Nanobody variants against UPF0127 protein PF1050

A phenylalanine in a loop of UPF0127 protein PF1050, from Pyrococcus furiosus, is the landmark of this site, with side chains from both CDR1 and CDR2 of the starting nanobody gathered around it. The surrounding target surface is rich in aromatic and aliphatic residues. All structures and outcomes here are computed rather than measured, so experiments could show different effects on binding.

Target sequence: MLNVTKGKEIRIEVRFADNFIKRFLGLMFRKPRYVLIFVLPLETRINASVHGLFMREAIDVIFLNSNKEVVDLTVLKPWRFYVPKRPAKYIVEGPRGIIEALSVEVGDRLEWNRMI

Starting nanobody (VHH) sequence: QVQLQESGGGLVQAGGSLRLSCTTSGFTSSILVISWFRQAPGEEREFVGAILLSEDKTDYADSVKGRFTISRDNAKNTFYLQMNSLKTEDTAVYYCAAVAKVPGVGGLPILKQYWGQGTQVTVSS

Predicted starting complex, target first:
């Protein structure tokens, strides 16, 4: 996973949630060692909200527009909901520390490799 | 018209038991999760327990594990919180909450959380 703007990269497995069922299930009941990328059918604010239902631990969340530019960031705690401040097309959920490791800031552009 | 109605709260002695009920009505879509929260005066609302309805899979806060149990009666659209071995620190207003799939922007599905009005539980020593 690459922060193109800052030239920072981490090697982590990337999985995709590209339908409603996968997006609802998310990281429920898991302690992930991978990043889950939510692919929304359109760029949206309310439909890009995330939930911590049945989460085992807090996670890092990155919201990206259709150009894969970061529009919002949060740490999602178990049993909380979060609505992004700006519309998003992609949501990146992963273990705590990925935001720091990639030095992610609002406005940065990210890319990911489906092979890892 | 969506309603969650809690009942069964009251005064009980420490070590006692109480069963709360949450009756749901007016939902046009399937409820996915039923959960219980509680709030003591001056405190933030805290998670108590929840059930994922598709799998009957439950989860509980550490403070209540082994003492509280969630069950359901699908015929009555009612969910229960059985509270055993009650302690004075369990004194709070208890809330039922539901997460349902509803139409969002452009008719695309989203999750929405609904809250009941709460029922008081008071545990005396």
């Amino acid at each position: 996973m690459l922060n193109v703007t800052k030239g920072k990269e981490i090697r982590i497995e990337v999985r995709f949630a590209d339908n409603f069922i996968k997006r609802f299930l998310g990281l429920m009941f898991r302690k992930p060692r991978y990043v889950l990328i939510f692919v929304l059918p359109l760029e949206t604010r309310i439909n890009a909200s995330v939930h911590g239902l049945f989460m085992r631990e807090a996670i890092d969340v990155i919201f990206l527009n259709s150009n894969k530019e970061v529009v919002d960031l949060t740490v999602l705690k178990p049993w909380r909901f979060y609505v992004p401040k700006r519309p998003a097309k992609y949501i990146v959920e992963g273990p705590r520390g990925i935001i720091e490791a990639l030095s992610v800031e609002v406005g940065d552009r990210l890319e990911w490799n489906r092979m890892i | 018209q969506v309603q969650l109605q809690e009942s069964g709260g009251g005064l009980v002695q420490a070590g006692g038991s109480l069963r709360l009920s949450c009756t749901t009505s007016g939902f046009t879509s399937s409820i996915l999760v039923i959960s219980w929260f509680r709030q003591a005066p001056g405190e933030e609302r805290e998670f108590v327990g929840a059930i994922l309805l598709s799998e009957d899979k439950t989860d509980y806060a550490d403070s209540v594990k082994g003492r509280f149990t969630i069950s359901r009666d699908n015929a009555k659209n009612t969910f229960y919180l059985q509270m055993n071995s009650l302690k004075t620190e369990d004194t709070a207003v208890y809330y039922c909450a539901a997460v349902a799939k509803v139409p969002g922007v452009g008719g695309l599905p989203i999750l929405k959380q609904y809250w009941g009005q709460g029922t008081q539980v008071t545990v005396s020593s």

Numbering is sequential along each chain and follows no antibody scheme. The landmark is target F54, which meets binder V33, A50, L52 and D59. Target F20 and F24 are helical residues, covered between them by binder L32, L52, K101, P109 and L111. Binder framework residue F47 rests on target W79, and part of CDR3 lies along the target loop residues P41, L42 and N47. Each variant is compared with the reference, meaning the best design so far, which at first is the starting nanobody.

The mutation I to M at position 51, in CDR2, ranks about the same as the reference. Isoleucine only grazes target F54, and the more flexible methionine does likewise. Elsewhere, binder V33 gains contact with target F24, while the salt bridge from binder D59 to target R56, the backbone hydrogen bond from binder V105 to target N47 and the contact of binder L111 with target H51 all drop out. These shifts bring no clear net change, and I51 stays.

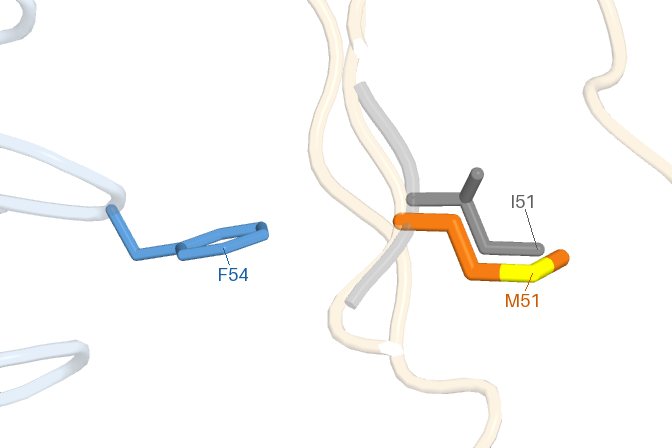
I to M at binder position 51 beside target F54, with the old side chain in gray, the new one in orange and the target in blue. These views use one predicted model apiece and draw its polar contacts as dashes; the discussion ignores those that don't recur across predictions.

With L to Q at position 108, in CDR3, the nanobody is predicted to bind more weakly. Leucine lies against target P41 and L42, whereas glutamine keeps only P41. A polar amide is probably a poorer partner for these nonpolar side chains. The backbone hydrogen bond from binder V105 to target N47 also disappears, as does the contact of binder L111 with target H51, and a new backbone hydrogen bond between binder R45 and target R80 does not appear to compensate. The reference keeps L108.

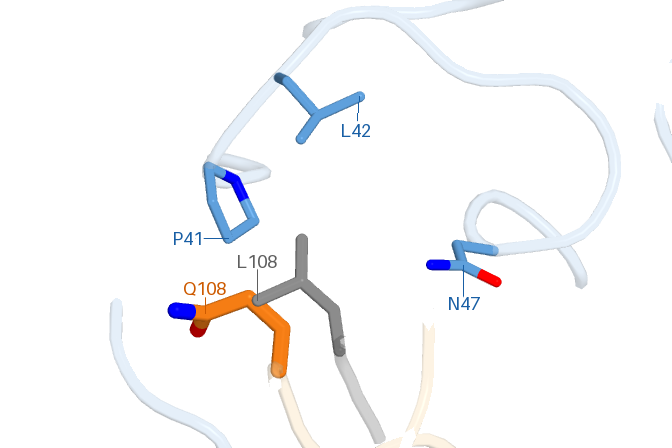
L to Q at binder position 108, with target P41, L42 and N47.

The variant with P to Y at position 109, in CDR3, scores slightly below the reference. Both residues sit against target F20, so the larger ring finds no new partner, although binder L108 picks up target N47. Proline restricts the backbone and may help hold the shape of the loop, which could account for the small cost of replacing it. P109 is retained.

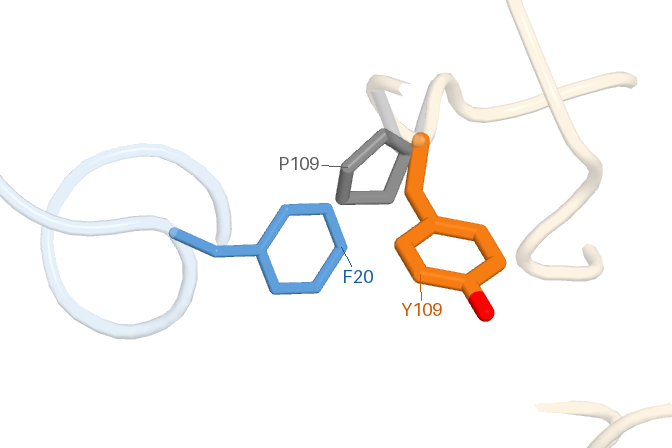
P to Y at binder position 109, with target F20.

Changing V to H at position 105, in CDR3, gives a variant that ranks slightly better. In the reference, valine contributes only a backbone hydrogen bond to target N47. Histidine keeps that bond, reaches target L42 and T44, and forms a hydrogen bond with T44. Binder L108 also gains a backbone hydrogen bond to target N47. A ring that can both pack and hydrogen bond plausibly suits this partly polar loop in the current pose, though the advantage is small. This variant becomes the reference.

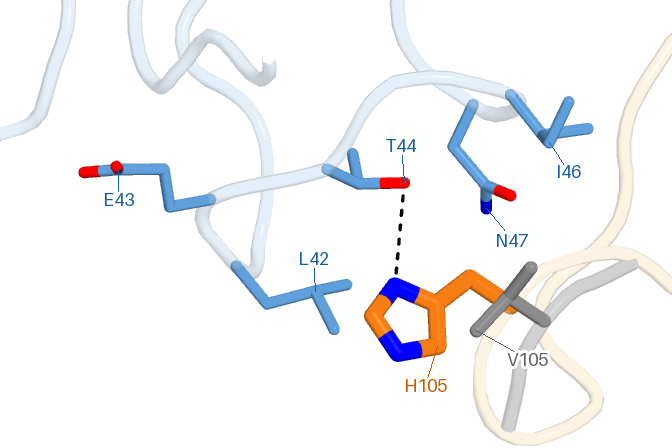
V to H at binder position 105, with target L42, E43, T44, I46 and N47.

The mutation K to Y at position 57, in CDR2, leaves the ranking essentially unchanged. Lysine touches target F29, and tyrosine keeps that contact while adding target F54 and a hydrogen bond to target R56. At the same time, binder L52 loses target M28, and binder H105 gives up target L42 and its hydrogen bond to T44 while gaining I46. The local gains may be cancelled by the losses elsewhere. K57 stays.

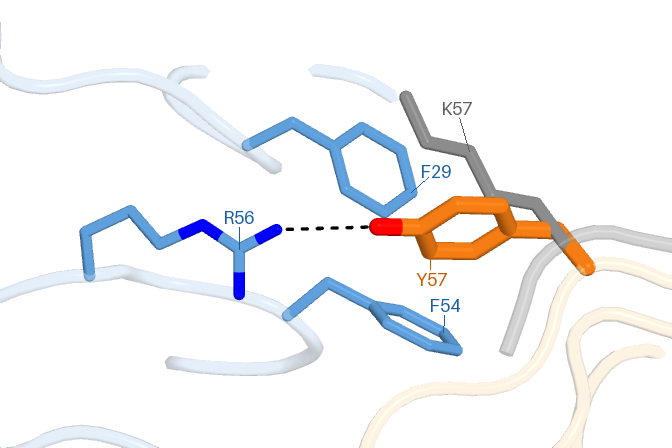
K to Y at binder position 57, with target F29, F54 and R56.

The variant carrying L to V at position 111, in CDR3, is predicted to bind more tightly. Leucine contacts target F20, F24 and H51, and the shorter valine holds on to the phenylalanines but not H51. Binder L52 also loses target M28, and binder I110 loses target I46, so added contact cannot explain the gain. One possibility is that a compact hydrophobic side chain fits against the helical rings with less crowding. V111 is carried forward alongside H105.

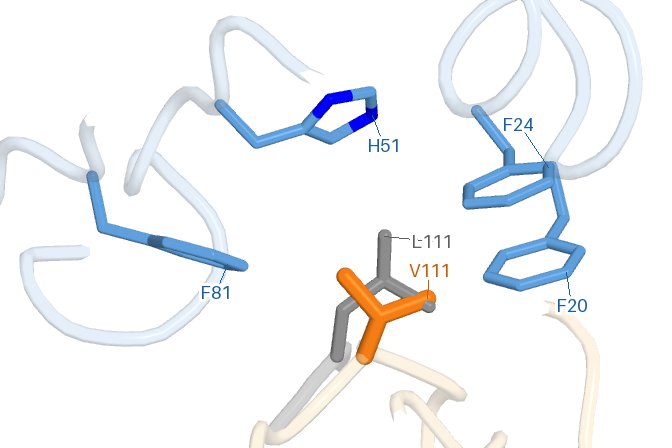
L to V at binder position 111, with target F20, F24, H51 and F81.

With I to V at position 51, in CDR2, the design is superior by the score. Valine is one carbon smaller and, like isoleucine, makes only glancing contact with target F54. Nothing else changes at the interface, so the contacts do not explain the result. An effect on packing within the nanobody is conceivable, since the flanking binder residues A50 and L52 both press on target F54. The reference now carries V51, H105 and V111.

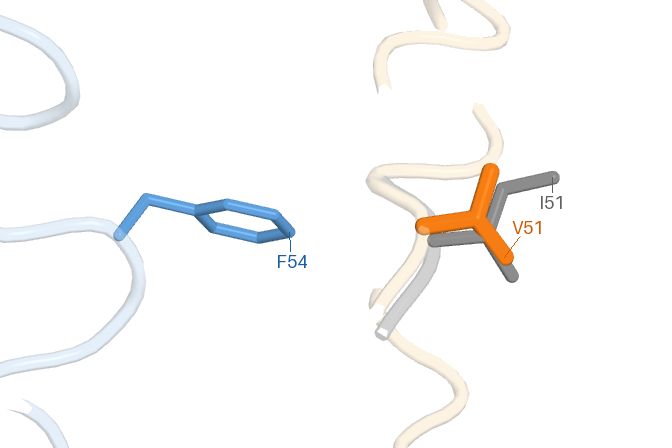
I to V at binder position 51, with target F54.

The mutation H to V at position 105 restores the starting residue and scores above the reference. In the current reference, histidine touches target L42 and keeps the backbone hydrogen bond to target N47, but no longer engages T44. Valine preserves that bond and now nestles against target T44 and N47, which it does not do in the starting design. Binder L108 regains target L42 and loses its own backbone hydrogen bond to N47. The preference between histidine and valine has thus reversed, perhaps because the mutations at binder positions 51 and 111 alter how CDR3 is seated. V105 goes forward with V51 and V111.

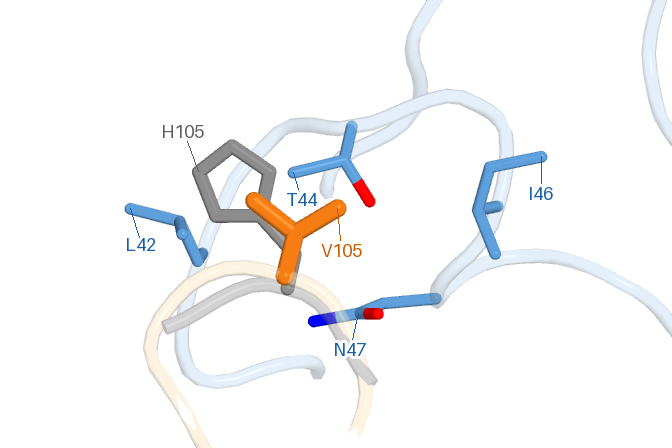
H to V at binder position 105, with target L42, T44, I46 and N47.

The variant with V to L at position 105 ranks worse. The backbone hydrogen bond to target N47 survives, but leucine loses the packing that valine has against target T44 and N47. Both side chains are hydrophobic, so shape is the likelier cause. Valine branches right next to the backbone, where its methyl groups can meet a closely held target loop, while leucine carries its bulk farther out. V105 stays.

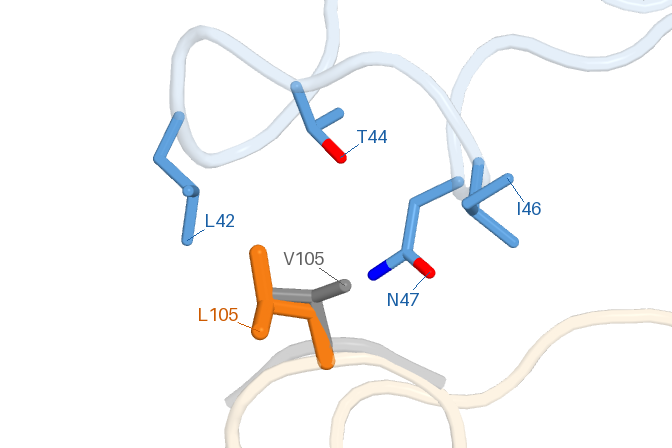
V to L at binder position 105, with target L42, T44, I46 and N47.

After V to M at position 99, in CDR3, the nanobody is predicted to bind far more weakly. Valine touches only target L53, whereas methionine extends to target F24, H51 and F81 as well. Binder L32 and V33 also gain hydrophobic contacts. Farther along CDR3, however, binder V105 loses target T44 and its backbone hydrogen bond to N47, and binder L108 loses target L42. The long side chain may act as a wedge, collecting contacts locally while displacing CDR3 from the target loop. The reference keeps V99.

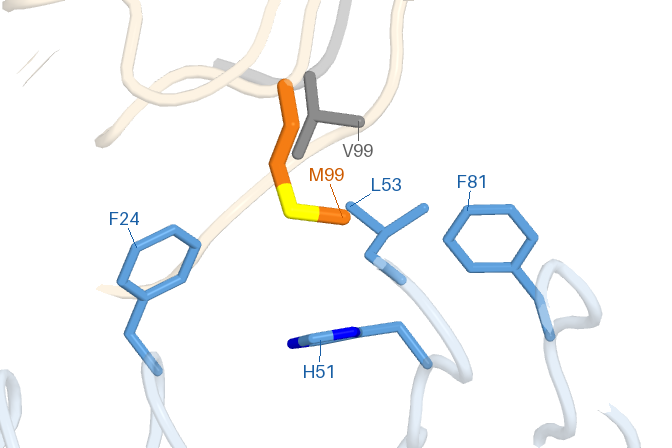
V to M at binder position 99, with target F24, H51, L53 and F81.

The mutation L to Y at position 32, in CDR1, scores about level with the reference. Leucine meets target F24, and tyrosine spans both F20 and F24. Binder V105 gains target I46, but binder L52 loses target F24. Framework contacts present in the reference also go, namely binder F37 on target W79 and the salt bridge from binder E44 to target R80. The ring seems to be accommodated through a trade with no net benefit, and L32 is retained.

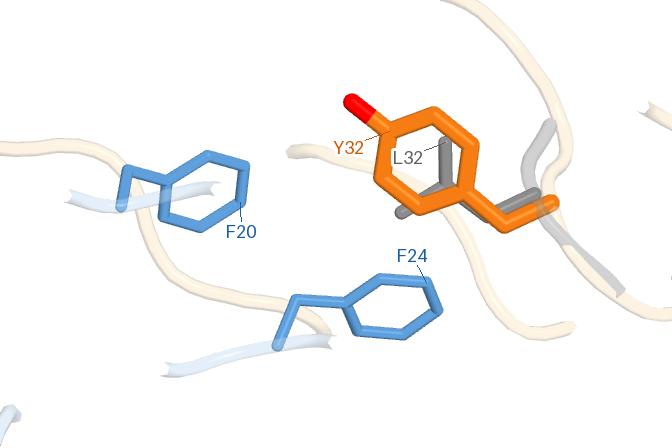
L to Y at binder position 32, with target F20 and F24.

With V to G at position 105, the variant is far inferior by the score. Valine supplies packing against target T44 and N47 along with the backbone hydrogen bond. The glycine variant cannot be placed reliably on the target, so its contacts cannot be read. Removing the side chain would be expected both to eliminate that packing and to loosen CDR3, but this remains an inference. The mutation is not kept.

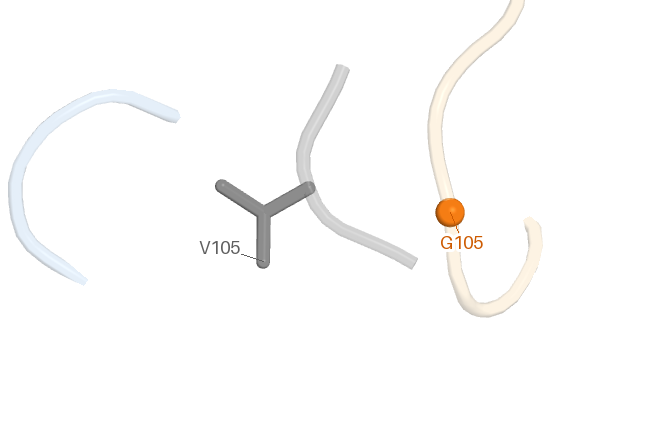
V to G at binder position 105, with the old binder laid onto the new pose and no target residue near enough to be drawn.

Changing V to N at position 105 puts the variant below the reference. Asparagine keeps the backbone hydrogen bond to target N47 and adds a hydrogen bond to target T44, but lacks valine's packing on either residue. The salt bridge from binder E44 to target R80 is lost too, as is the contact of binder L52 with target F24. An amide must shed water to enter an interface, and the new bond may not repay that cost plus the lost packing. Valine remains in place.

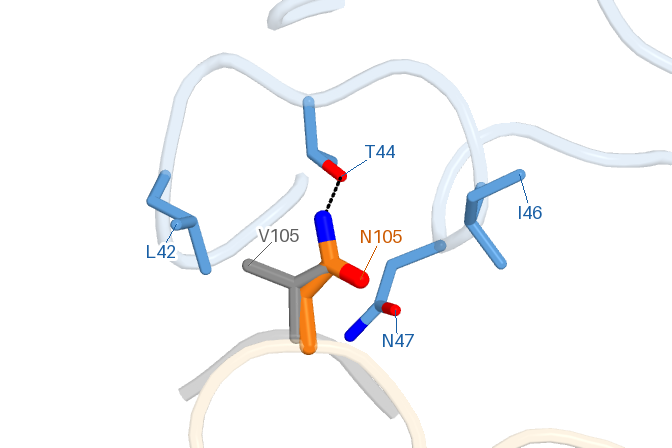
V to N at binder position 105, with target L42, T44, I46 and N47.

The variant with K to W at position 57, in CDR2, ranks worse than the reference. Tryptophan lies against target F29 as lysine does, without the contacts to target F54 and R56 seen for tyrosine. Binder L52 gains target M28 and binder V99 gains target F81, so the contacts offer no clear reason for the decline. The bulky indole may simply be harder to accommodate than a flexible lysine. K57 is kept.

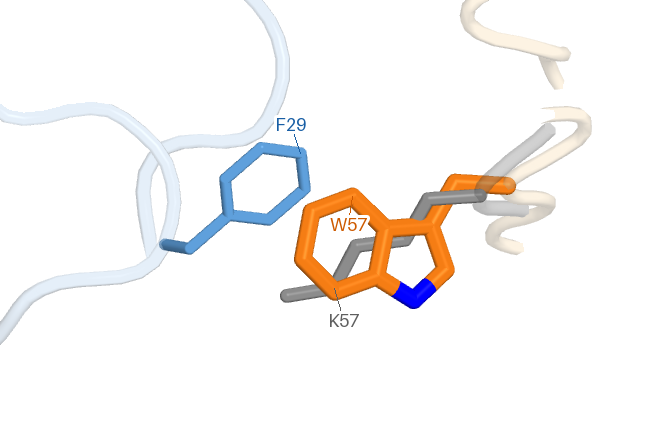
K to W at binder position 57, with target F29.

The mutation V to Y at position 111, in CDR3, scores far below the reference. Valine sits against target F20 and F24, while the tyrosine variant yields no trustworthy bound arrangement. Taken with the advantage of valine over leucine, this suggests that space beside the target's phenylalanines is too limited for a large ring. V111 stays.

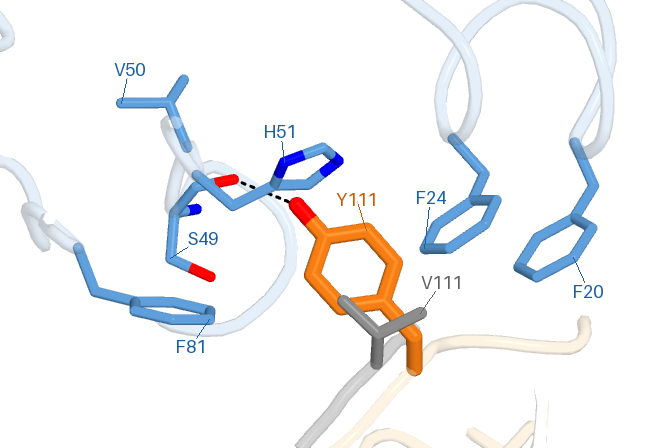
V to Y at binder position 111, with target F20, F24, S49, V50, H51 and F81.

The best design overall differs from the start by I to V at position 51 and L to V at position 111, with position 105 back at its original valine. It ranks far better than the starting nanobody, and its interface is predicted with moderate confidence.

Final nanobody sequence: QVQLQESGGGLVQAGGSLRLSCTTSGFTSSILVISWFRQAPGEEREFVGAVLLSEDKTDYADSVKGRFTISRDNAKNTFYLQMNSLKTEDTAVYYCAAVAKVPGVGGLPIVKQYWGQGTQVTVSS

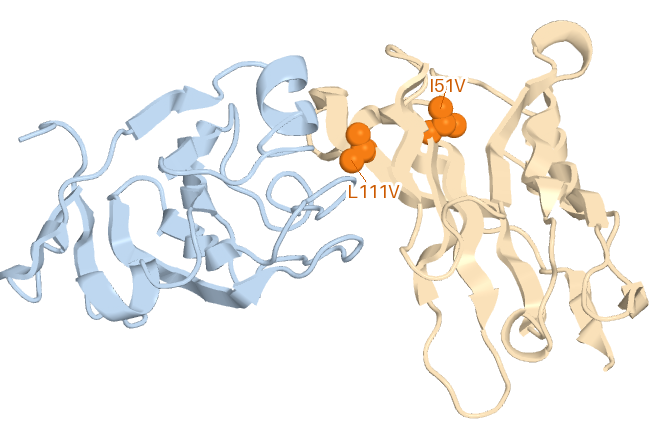
The whole final complex, with the target in pale blue, the binder in pale orange and the side chains that differ from the start, V51 and V111, as orange spheres.

For this target, the predictions favor a largely hydrophobic binding surface fitted around its aromatic residues. Binder V33, A50, L52 and D59 surround target F54, and binder L32, L52, K101, P109 and V111 cover the helical patch of target F20 and F24. The framework contributes binder F37 and F47 against target W79, plus a salt bridge from binder E44 to target R80. Many of these positions are never varied, so their roles rest on the modelled structure alone.

Among the positions tested, the predictions favor compact valines at 51, 99, 105 and 111. At 105, valine combines packing on target T44 and N47 with a backbone hydrogen bond to N47, although its edge over histidine appears only with V51 and V111 in place. Leucine is preferred to glutamine at 108, against target P41 and L42, and proline is slightly preferred to tyrosine at 109. Tyrosine is tolerated without benefit at 32 and 57. The changes to avoid most are methionine at 99, glycine at 105 and tyrosine at 111, followed by leucine or asparagine at 105, glutamine at 108 and tryptophan at 57. Overall, the predictions favor small branched side chains and a CDR3 seated against the target loop from P41 to N47 over larger residues that reach additional neighbors.